Tuning an antibody Fv against a DUF2241 protein

Our target is a DUF2241 domain-containing protein from Spirochaetota: MDPASGETDLTILLANLEPVLSARRYVFHLGGEDLWGPQPPVPWATICEEEGTTYILDTDQADSIGLAYRDQWARITLHIHSSLHAVGLTAAVSGVLATNGISANMVAGYFHDHLFIPFAHAARALGLLKQLGECTNTGREDSNHG

Our starting antibody Fv is: VH: QVQLQQSDAELVKPGASVKISCKASGYPVTYDMRHWAKQKPEQGLEWIGYILYFLGAAKYNEKFKGKATLTADKSSSTAYMQLNSLTSEDSAVYFCKRDSIDHWGQGTTLTVSS VL: DIQMTQSPASLSVSVGETVTITCRASENIDKELAWYQQKQGKSPQLLVYAADTLEDGVPSRFSGSGSGTQYSLKINSLQSEDFGSYYCQHYNYTVSTFGGGTRLEIK

Modelled complex:
Amino acid sequence: MDPASGETDLTILLANLEPVLSARRYVFHLGGEDLWGPQPPVPWATICEEEGTTYILDTDQADSIGLAYRDQWARITLHIHSSLHAVGLTAAVSGVLATNGISANMVAGYFHDHLFIPFAHAARALGLLKQLGECTNTGREDSNHG
Amino acid sequence: QVQLQQSDAELVKPGASVKISCKASGYPVTYDMRHWAKQKPEQGLEWIGYILYFLGAAKYNEKFKGKATLTADKSSSTAYMQLNSLTSEDSAVYFCKRDSIDHWGQGTTLTVSS
Amino acid sequence: DIQMTQSPASLSVSVGETVTITCRASENIDKELAWYQQKQGKSPQLLVYAADTLEDGVPSRFSGSGSGTQYSLKINSLQSEDFGSYYCQHYNYTVSTFGGGTRLEIK
Repeated sequence: MDPASGETDLTILLANLEPVLSARRYVFHLGGEDLWGPQPPVPWATICEEEGTTYILDTDQADSIGLAYRDQWARITLHIHSSLHAVGLTAAVSGVLATNGISANMVAGYFHDHLFIPFAHAARALGLLKQLGECTNTGREDSNHG
Repeated sequence: QVQLQQSDAELVKPGASVKISCKASGYPVTYDMRHWAKQKPEQGLEWIGYILYFLGAAKYNEKFKGKATLTADKSSSTAYMQLNSLTSEDSAVYFCKRDSIDHWGQGTTLTVSS
Repeated sequence: DIQMTQSPASLSVSVGETVTITCRASENIDKELAWYQQKQGKSPQLLVYAADTLEDGVPSRFSGSGSGTQYSLKINSLQSEDFGSYYCQHYNYTVSTFGGGTRLEIK
């Protein structure tokens, strides 16, 4: 399982996008230099920025340590294994969502890309990504566009 | 703001073909998907299919394969649906729309009359 | 293919009453369902998506509910502008199927 062996062909990537909506809700939390206590939660992600550390926590984790939050986010994972060198996937995914007025925060994992979408728009975002995948499955017709 | 403007009503003979247009304005269409639906008088709606502008890739309802052909032109922000071998069963109002559940064009009435 | 059975086909009610329209799917559709209102001579207008999420700008007297194969649109305190036709739609993006519609007439 070589990480560099992920798929790079954009048409194949889109046809096999396989978006999956997580059952969990997430928050973006600014912790100072640490998010600690006797038993700190293990965040979904930790991002070190000059202004401080961003933690992506699910709402159960946030509630367990008493964090206040206002905005809630859904997570959609693109189950296709894309190469870190793939070109065009982010533009297509983000472009479809942006065209439809849906904010998305993409986090590129080693194996998968993950999207954080405002929770209210999760169902619409999932549907748009499924449409993107389904229309490219007819591939032969678009390759003959003349 | 966002608008989908469809071509005018058509009156055509059986056996002919027609091309209905749907021009988008107020937003960039490159990554947009144009859906199409059919509504016969006093009947429900039928989904025809959709097309993605930047790839020209389309997905069809099986009932409409061979009847409808979807194309799109990014430079004019216009999507097209061609209907072939027309019969009286093709007489309907045809709508274009942005995604499967969003913004609709005003409709194009097609009348197929001998 | 998924079949959508919508009932009733027509309904005559008075302003101020509460109306419930139902839509049954032939198999589980996991809340991938929308409700539309269509006034005569106009294009459909989205009311509810994801079974229970109200579209922006739609009055709160409209509500959607349901899961699995059974879904409902409820209109509380019916207003005169609510008459018209109502459609449910399953939208899976690989197959999209509409219900047969409900004509709502104001007495």

HC and LC mark the antibody's heavy and light chains, each numbered sequentially; residues without a chain label belong to the target. Every structure and binding outcome here is computed, not measured.

The site is largely helical. HC CDR1 lies along Ala91 to Thr99, HC CDR2 covers Gln131 to Thr136, HC CDR3 reaches Arg124, and LC CDR3 runs from Gly127 to Glu134. Each mutant is built on, and compared with, the best design so far, which we call the baseline.

1. We begin with HC Y31E, Y50F and L52K. HC Tyr31 rests on Ala91, Ala92, Gly95 and Val96, HC Tyr50 hydrogen-bonds to the Gln131 backbone, and HC Leu52 meets Leu132 and Cys135. The mutant shows sharply reduced predicted binding. No reliable complex emerges, but putting charges on nonpolar patches while removing a hydrogen-bonding hydroxyl is plausibly costly.

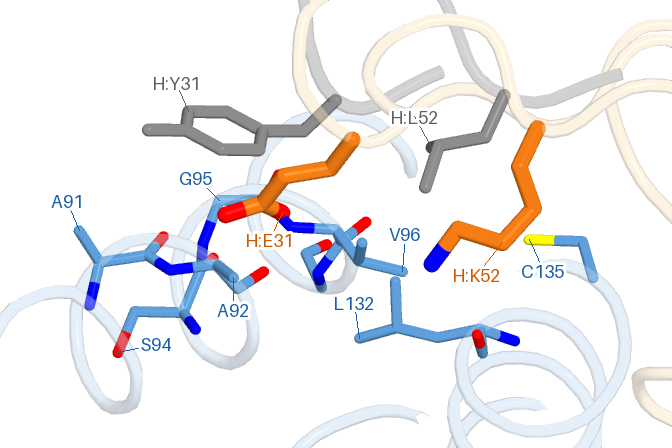
HC Y31E and L52K, overlaid on the earlier pose near Ala92, Val96, Leu132 and Cys135, with old side chains gray, new ones orange and target residues blue. Throughout, dashed lines are the polar contacts of just the one model drawn; the text goes by what most predictions agree on, which may be fewer bonds.

2. HC S100N and LC Y49M replace residues with no lasting hold on the target. Carrying them, the antibody is essentially unchanged in predicted binding. Both newcomers lean on Arg124, and HC Asn100 adds a backbone hydrogen bond, while LC Tyr93 leaves Gly127. New contacts need not bring a net gain, and we keep the baseline.

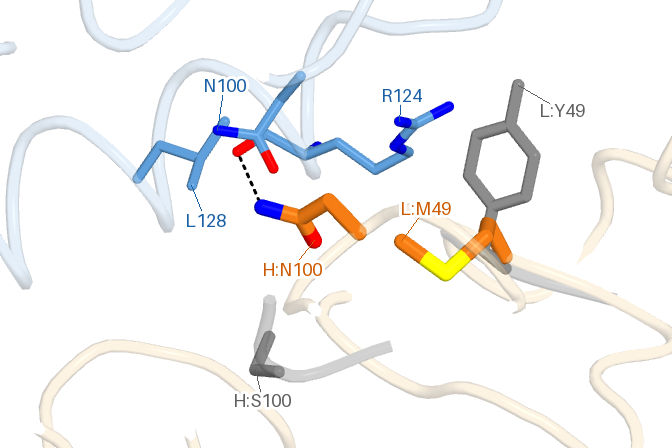
HC S100N and LC Y49M near Asn100, Arg124 and Leu128, with the old antibody overlaid on the new pose.

3. Now take HC Y27N, M33Y and A58Q. HC Tyr27 sits against Thr99, HC Met33 against Val96, Gln131 and Leu132, and HC Ala58 grazes Cys135. The model returns severely impaired binding, with no trustworthy pose. A rigid ring may not fit where flexible methionine does, though either companion edit could be responsible.

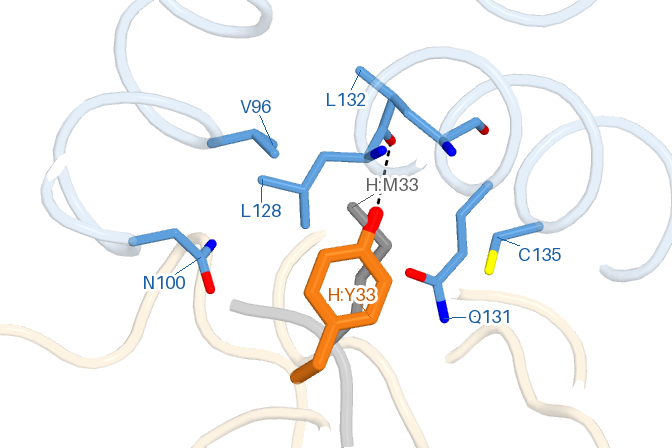
HC M33Y among Val96, Leu128, Gln131 and Leu132.

4. HC Y31L changes the ring lying over Gly95, and HC L55Q a leucine that brushes Leu14 and Thr136. Predicted binding falls far below the baseline. The placement is uncertain, but branched leucine may be a poor substitute for a flat ring on this patch of small residues; the polar glutamine could also contribute.

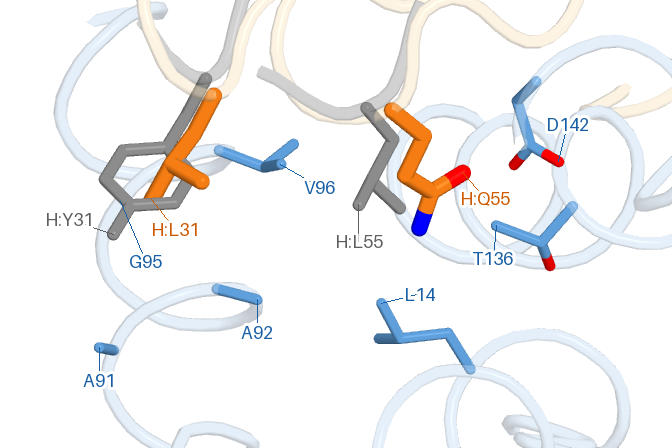
HC Y31L and L55Q, overlaid on the earlier pose near Leu14, Ala92, Gly95 and Thr136.

5. HC Y50F removes the hydroxyl from the tyrosine bonded to Gln131, and HC R98Y replaces an arginine bonded to the Thr99 backbone. This mutant is expected to bind much less tightly. We get no dependable structure; disturbing two hydrogen bonds together is a possible cause.

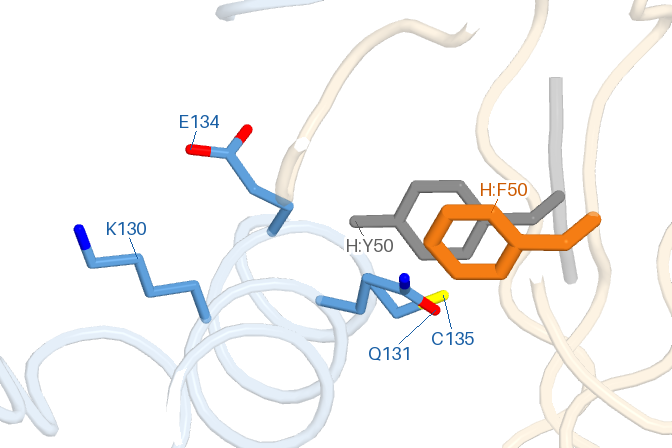
HC Y50F beside Lys130, Gln131, Glu134 and Cys135.

6. Next come HC F54L, where phenylalanine rests on Ala92, and HC S100K, where serine has no steady partner. The mutant shows improved predicted binding and becomes the baseline. HC Leu54 only skims Leu10 and Ala92, HC Lys100 skims Arg124, and HC His35 loses its hydrogen bond to Gln131. These contacts do not explain the gain.

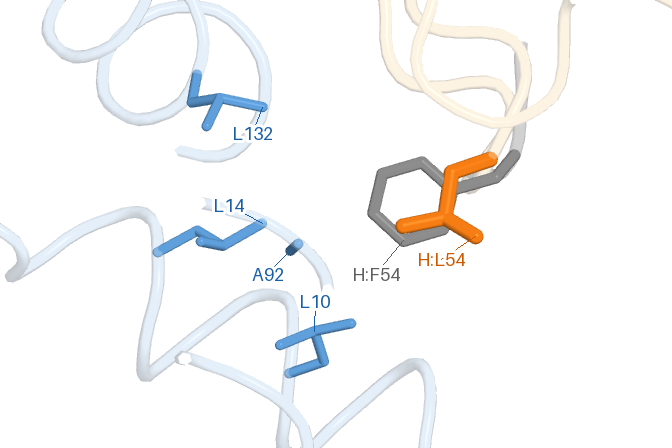
HC F54L near Leu10, Leu14, Ala92 and Leu132.

7. HC D99E lengthens the acid that forms a salt bridge with Arg124, while HC G56N and I101L alter residues without stable contacts. With these edits, predicted binding improves, and we carry all three forward. HC Glu99 keeps the bridge, gains a backbone hydrogen bond with Arg124 and another bond to Gln131, and nestles against Asn100 and Leu128. HC Lys100 now bonds with Asn100, although HC Arg98 releases Thr99 and HC Met33 leaves Leu132. Glutamate's extra reach is the likeliest explanation, since the other new residues hardly meet the target, but it is not tested alone.

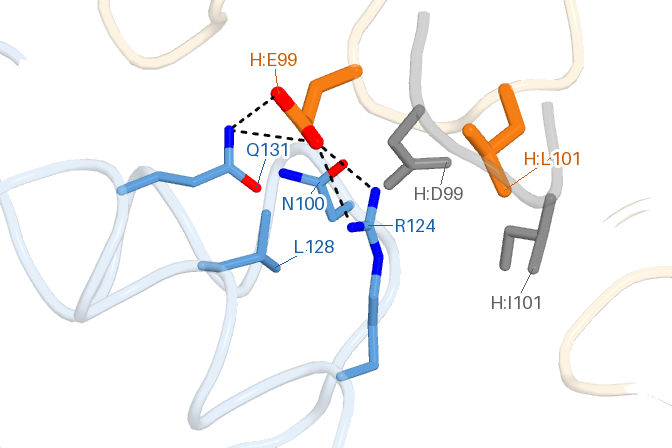
HC D99E and I101L with Asn100, Arg124, Leu128 and Gln131.

8. Consider HC M33N, HC H35L and LC E32Y. HC Met33 lies against Gln131, HC His35 just reaches it, and LC Glu32 grazes Ala123 and Arg124. The calculation gives greatly impaired binding and no credible pose. Both a larger and a smaller replacement for HC Met33 have now fared badly, suggesting a close fit, although neither comes alone.

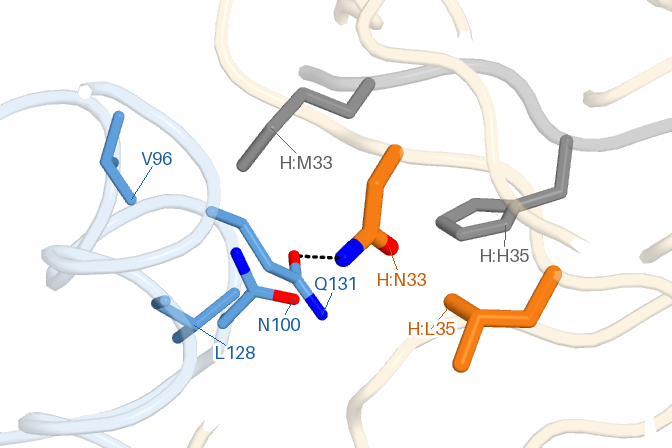
HC M33N and H35L near Val96, Asn100, Leu128 and Gln131.

9. HC Y31M and Y50I exchange two tyrosines, one spanning Ala91 to Val96, the other holding Gln131 and Cys135. Predicted binding is down steeply. HC Met31 keeps most of its patch but misses Ala91. HC Ile50 still meets both partners but lacks the hydrogen bond, and neighboring HC Leu52 and HC Lys59 come off Cys135. HC Glu99 also loses its bond to Gln131. Hydrophobicity alone seems insufficient to replace these tyrosines.

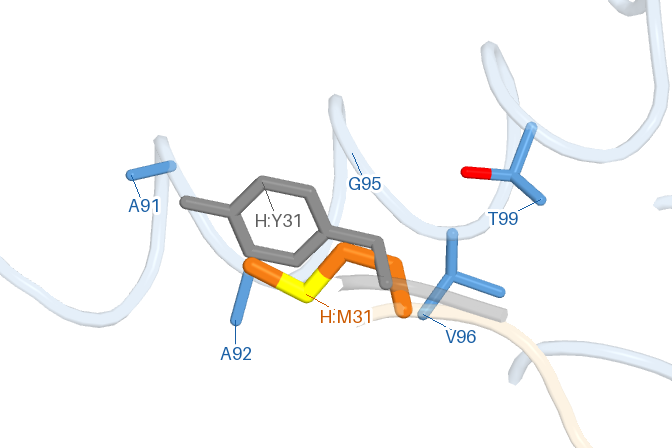
HC Y31M against Ala91, Ala92, Gly95 and Val96.

10. HC Y31R changes the ring on Gly95 and Val96, and HC L52P the leucine on Leu132 and Cys135. The mutant should, by the model, bind far more weakly. Without a convincing pose we can only infer that arginine suits the nonpolar patch poorly, or that proline distorts CDR2.

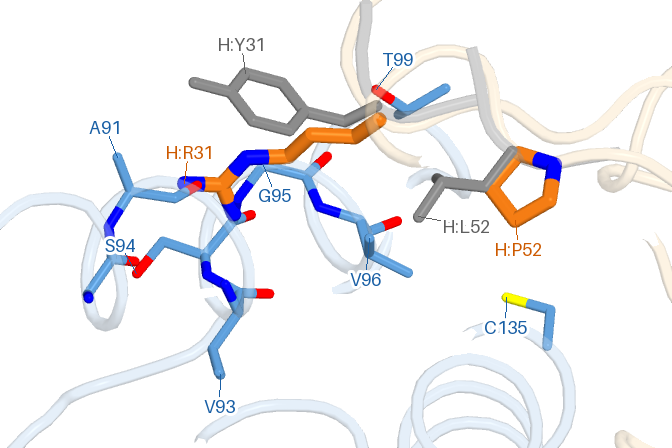
HC Y31R and L52P, overlaid on the earlier pose near Ala91, Gly95, Val96 and Cys135.

11. We turn to HC Y50V, K100R and L101F. HC Tyr50 bonds to Gln131, HC Lys100 to Asn100, and HC Leu101 brushes Arg124. The mutant shows heavily reduced predicted binding. HC Val50 reaches only Cys135, HC Phe101 finds no partner, and HC Arg100 loses the backbone bond while bringing positive charge close to Arg124. Repulsion and lost hydrogen bonds probably outweigh the bond HC Arg98 regains with Thr99.

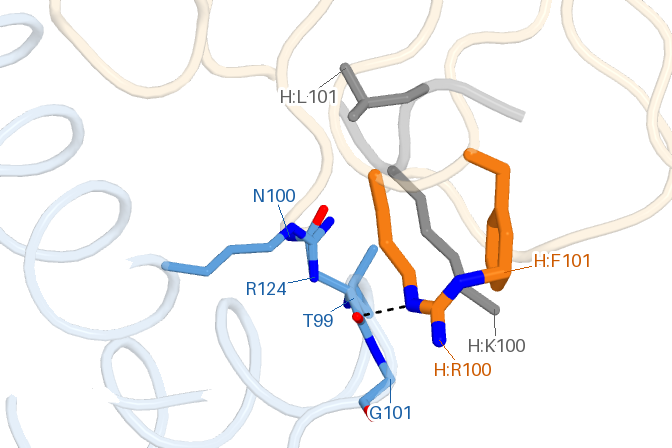
HC K100R and L101F near Thr99, Asn100 and Arg124.

12. HC R34M and LC S96H both replace residues that make no consistent target contact. Carrying them, the antibody gains in predicted binding, giving us a new baseline. LC His96 hydrogen-bonds to Gln131, LC Thr94 takes over from LC Tyr93 against that glutamine, and LC Glu32 bonds to the Arg124 backbone. Histidine plausibly spans a gap that serine cannot, though HC Met34, still off the target, may help indirectly.

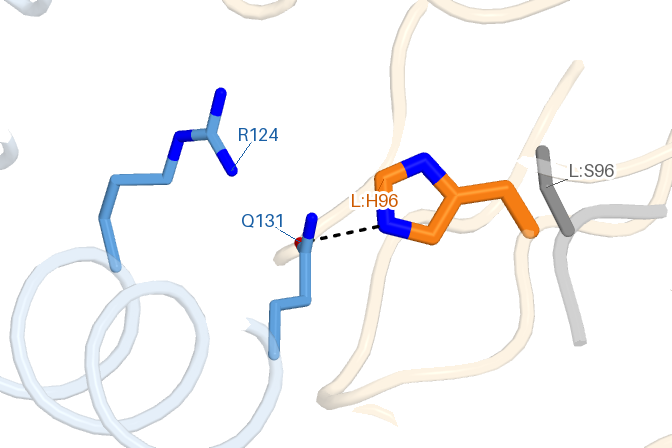
LC S96H with Arg124 and Gln131.

13. HC L54D and L55N alter neighboring leucines: the first skims Leu10 and Ala92, and the second rests on Leu10. The model reports badly impaired binding and cannot place the antibody with confidence. Polar groups here would probably shed water without finding partners, so even light nonpolar contacts may matter.

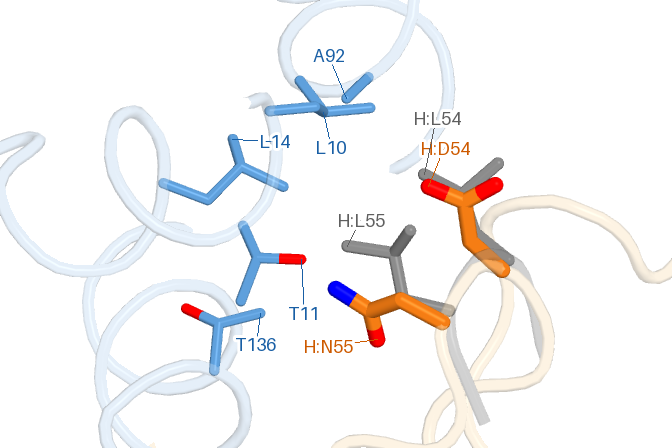
HC L54D and L55N, overlaid on the earlier pose near Leu10, Leu14 and Ala92.

14. HC E99Q neutralizes the acid paired with Arg124, and LC H96V replaces the histidine bonded to Gln131. Predicted binding is down against the baseline. HC Gln99 keeps its hydrogen bonds but loses the salt bridge, LC Val96 makes no lasting contact, and LC Thr94 slips off Lys130 and Gln131. The charge, the histidine bond or both appear to count.

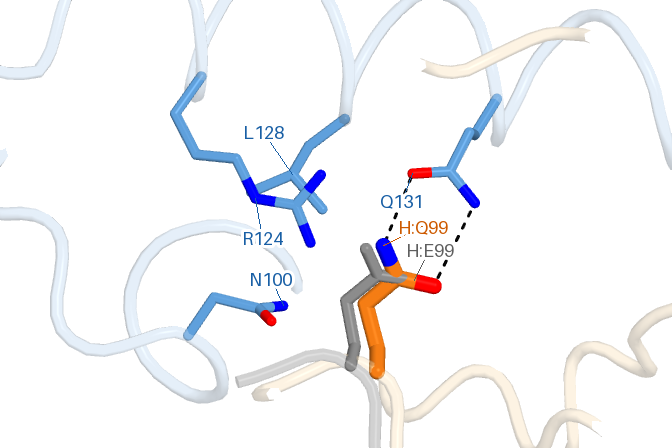
HC E99Q among Asn100, Arg124, Leu128 and Gln131.

15. LC D30Y changes an aspartate that grazes Ala123, and LC V95P a valine with no steady contact. The mutant is predicted to bind about as well as the baseline, which stays. The new residues engage no more than the old, and HC Lys59 loses a salt bridge to Glu134, suggesting that this bridge is dispensable.

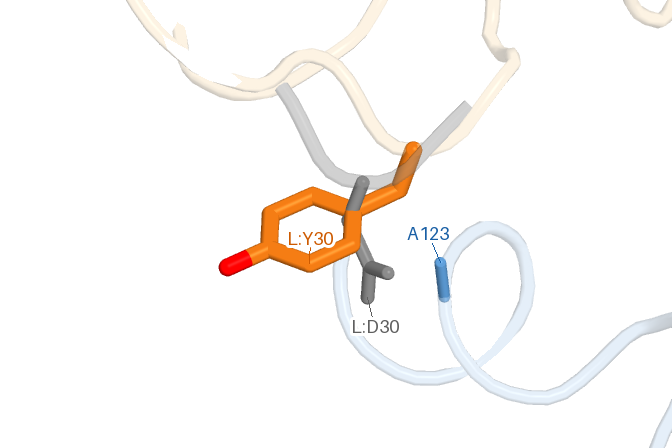
LC D30Y beside Ala123.

16. LC E32V replaces the glutamate touching Ala123 and bonded to Arg124, and LC Y93L the tyrosine against Lys130. The mutant shows roughly unchanged predicted binding and is not adopted. LC Val32 retains only Ala123, and LC Leu93 brushes Gly127, Lys130 and Gln131. This edge seems tolerant, or small gains elsewhere, such as LC Asp30 settling on Ala123, compensate.

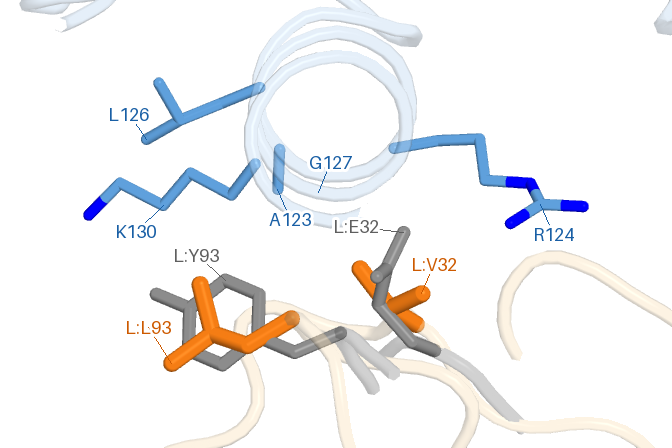
LC E32V and Y93L near Ala123, Arg124, Gly127 and Lys130.

The best design is mutant 12, carrying HC R34M, F54L, G56N, D99E, S100K and I101L with LC S96H. It has a confidently modeled interface and is predicted to bind far better than the start.

Its sequence is: VH: QVQLQQSDAELVKPGASVKISCKASGYPVTYDMMHWAKQKPEQGLEWIGYILYLLNAAKYNEKFKGKATLTADKSSSTAYMQLNSLTSEDSAVYFCKREKLDHWGQGTTLTVSS VL: DIQMTQSPASLSVSVGETVTITCRASENIDKELAWYQQKQGKSPQLLVYAADTLEDGVPSRFSGSGSGTQYSLKINSLQSEDFGSYYCQHYNYTVHTFGGGTRLEIK

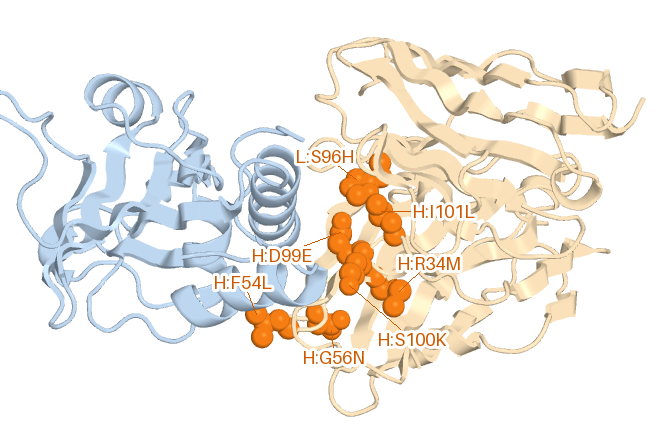
The final complex, with the target pale blue, the antibody pale orange and side chains that differ from the start as orange spheres.

So what does this target want? Because edits come in groups, individual assignments remain inferences. The predictions favor tyrosine at HC 31, covering Ala91 to Val96, and at HC 50, bonding to the Gln131 backbone; every mutant replacing either fares much worse. They favor methionine at HC 33 and nonpolar side chains at HC 52, 54 and 55, facing Leu132, Cys135 and Leu10. On the polar side, they favor glutamate at HC 99, reaching both Arg124 and Gln131, lysine at HC 100 beside Asn100, and histidine at LC 96 as another partner for Gln131. LC 30, 32, 49, 93 and 95 look more forgiving. The predictions argue against charged or polar groups on the nonpolar patches, proline at HC 52, neutralizing HC Glu99, and arginine at HC 100 crowding Arg124.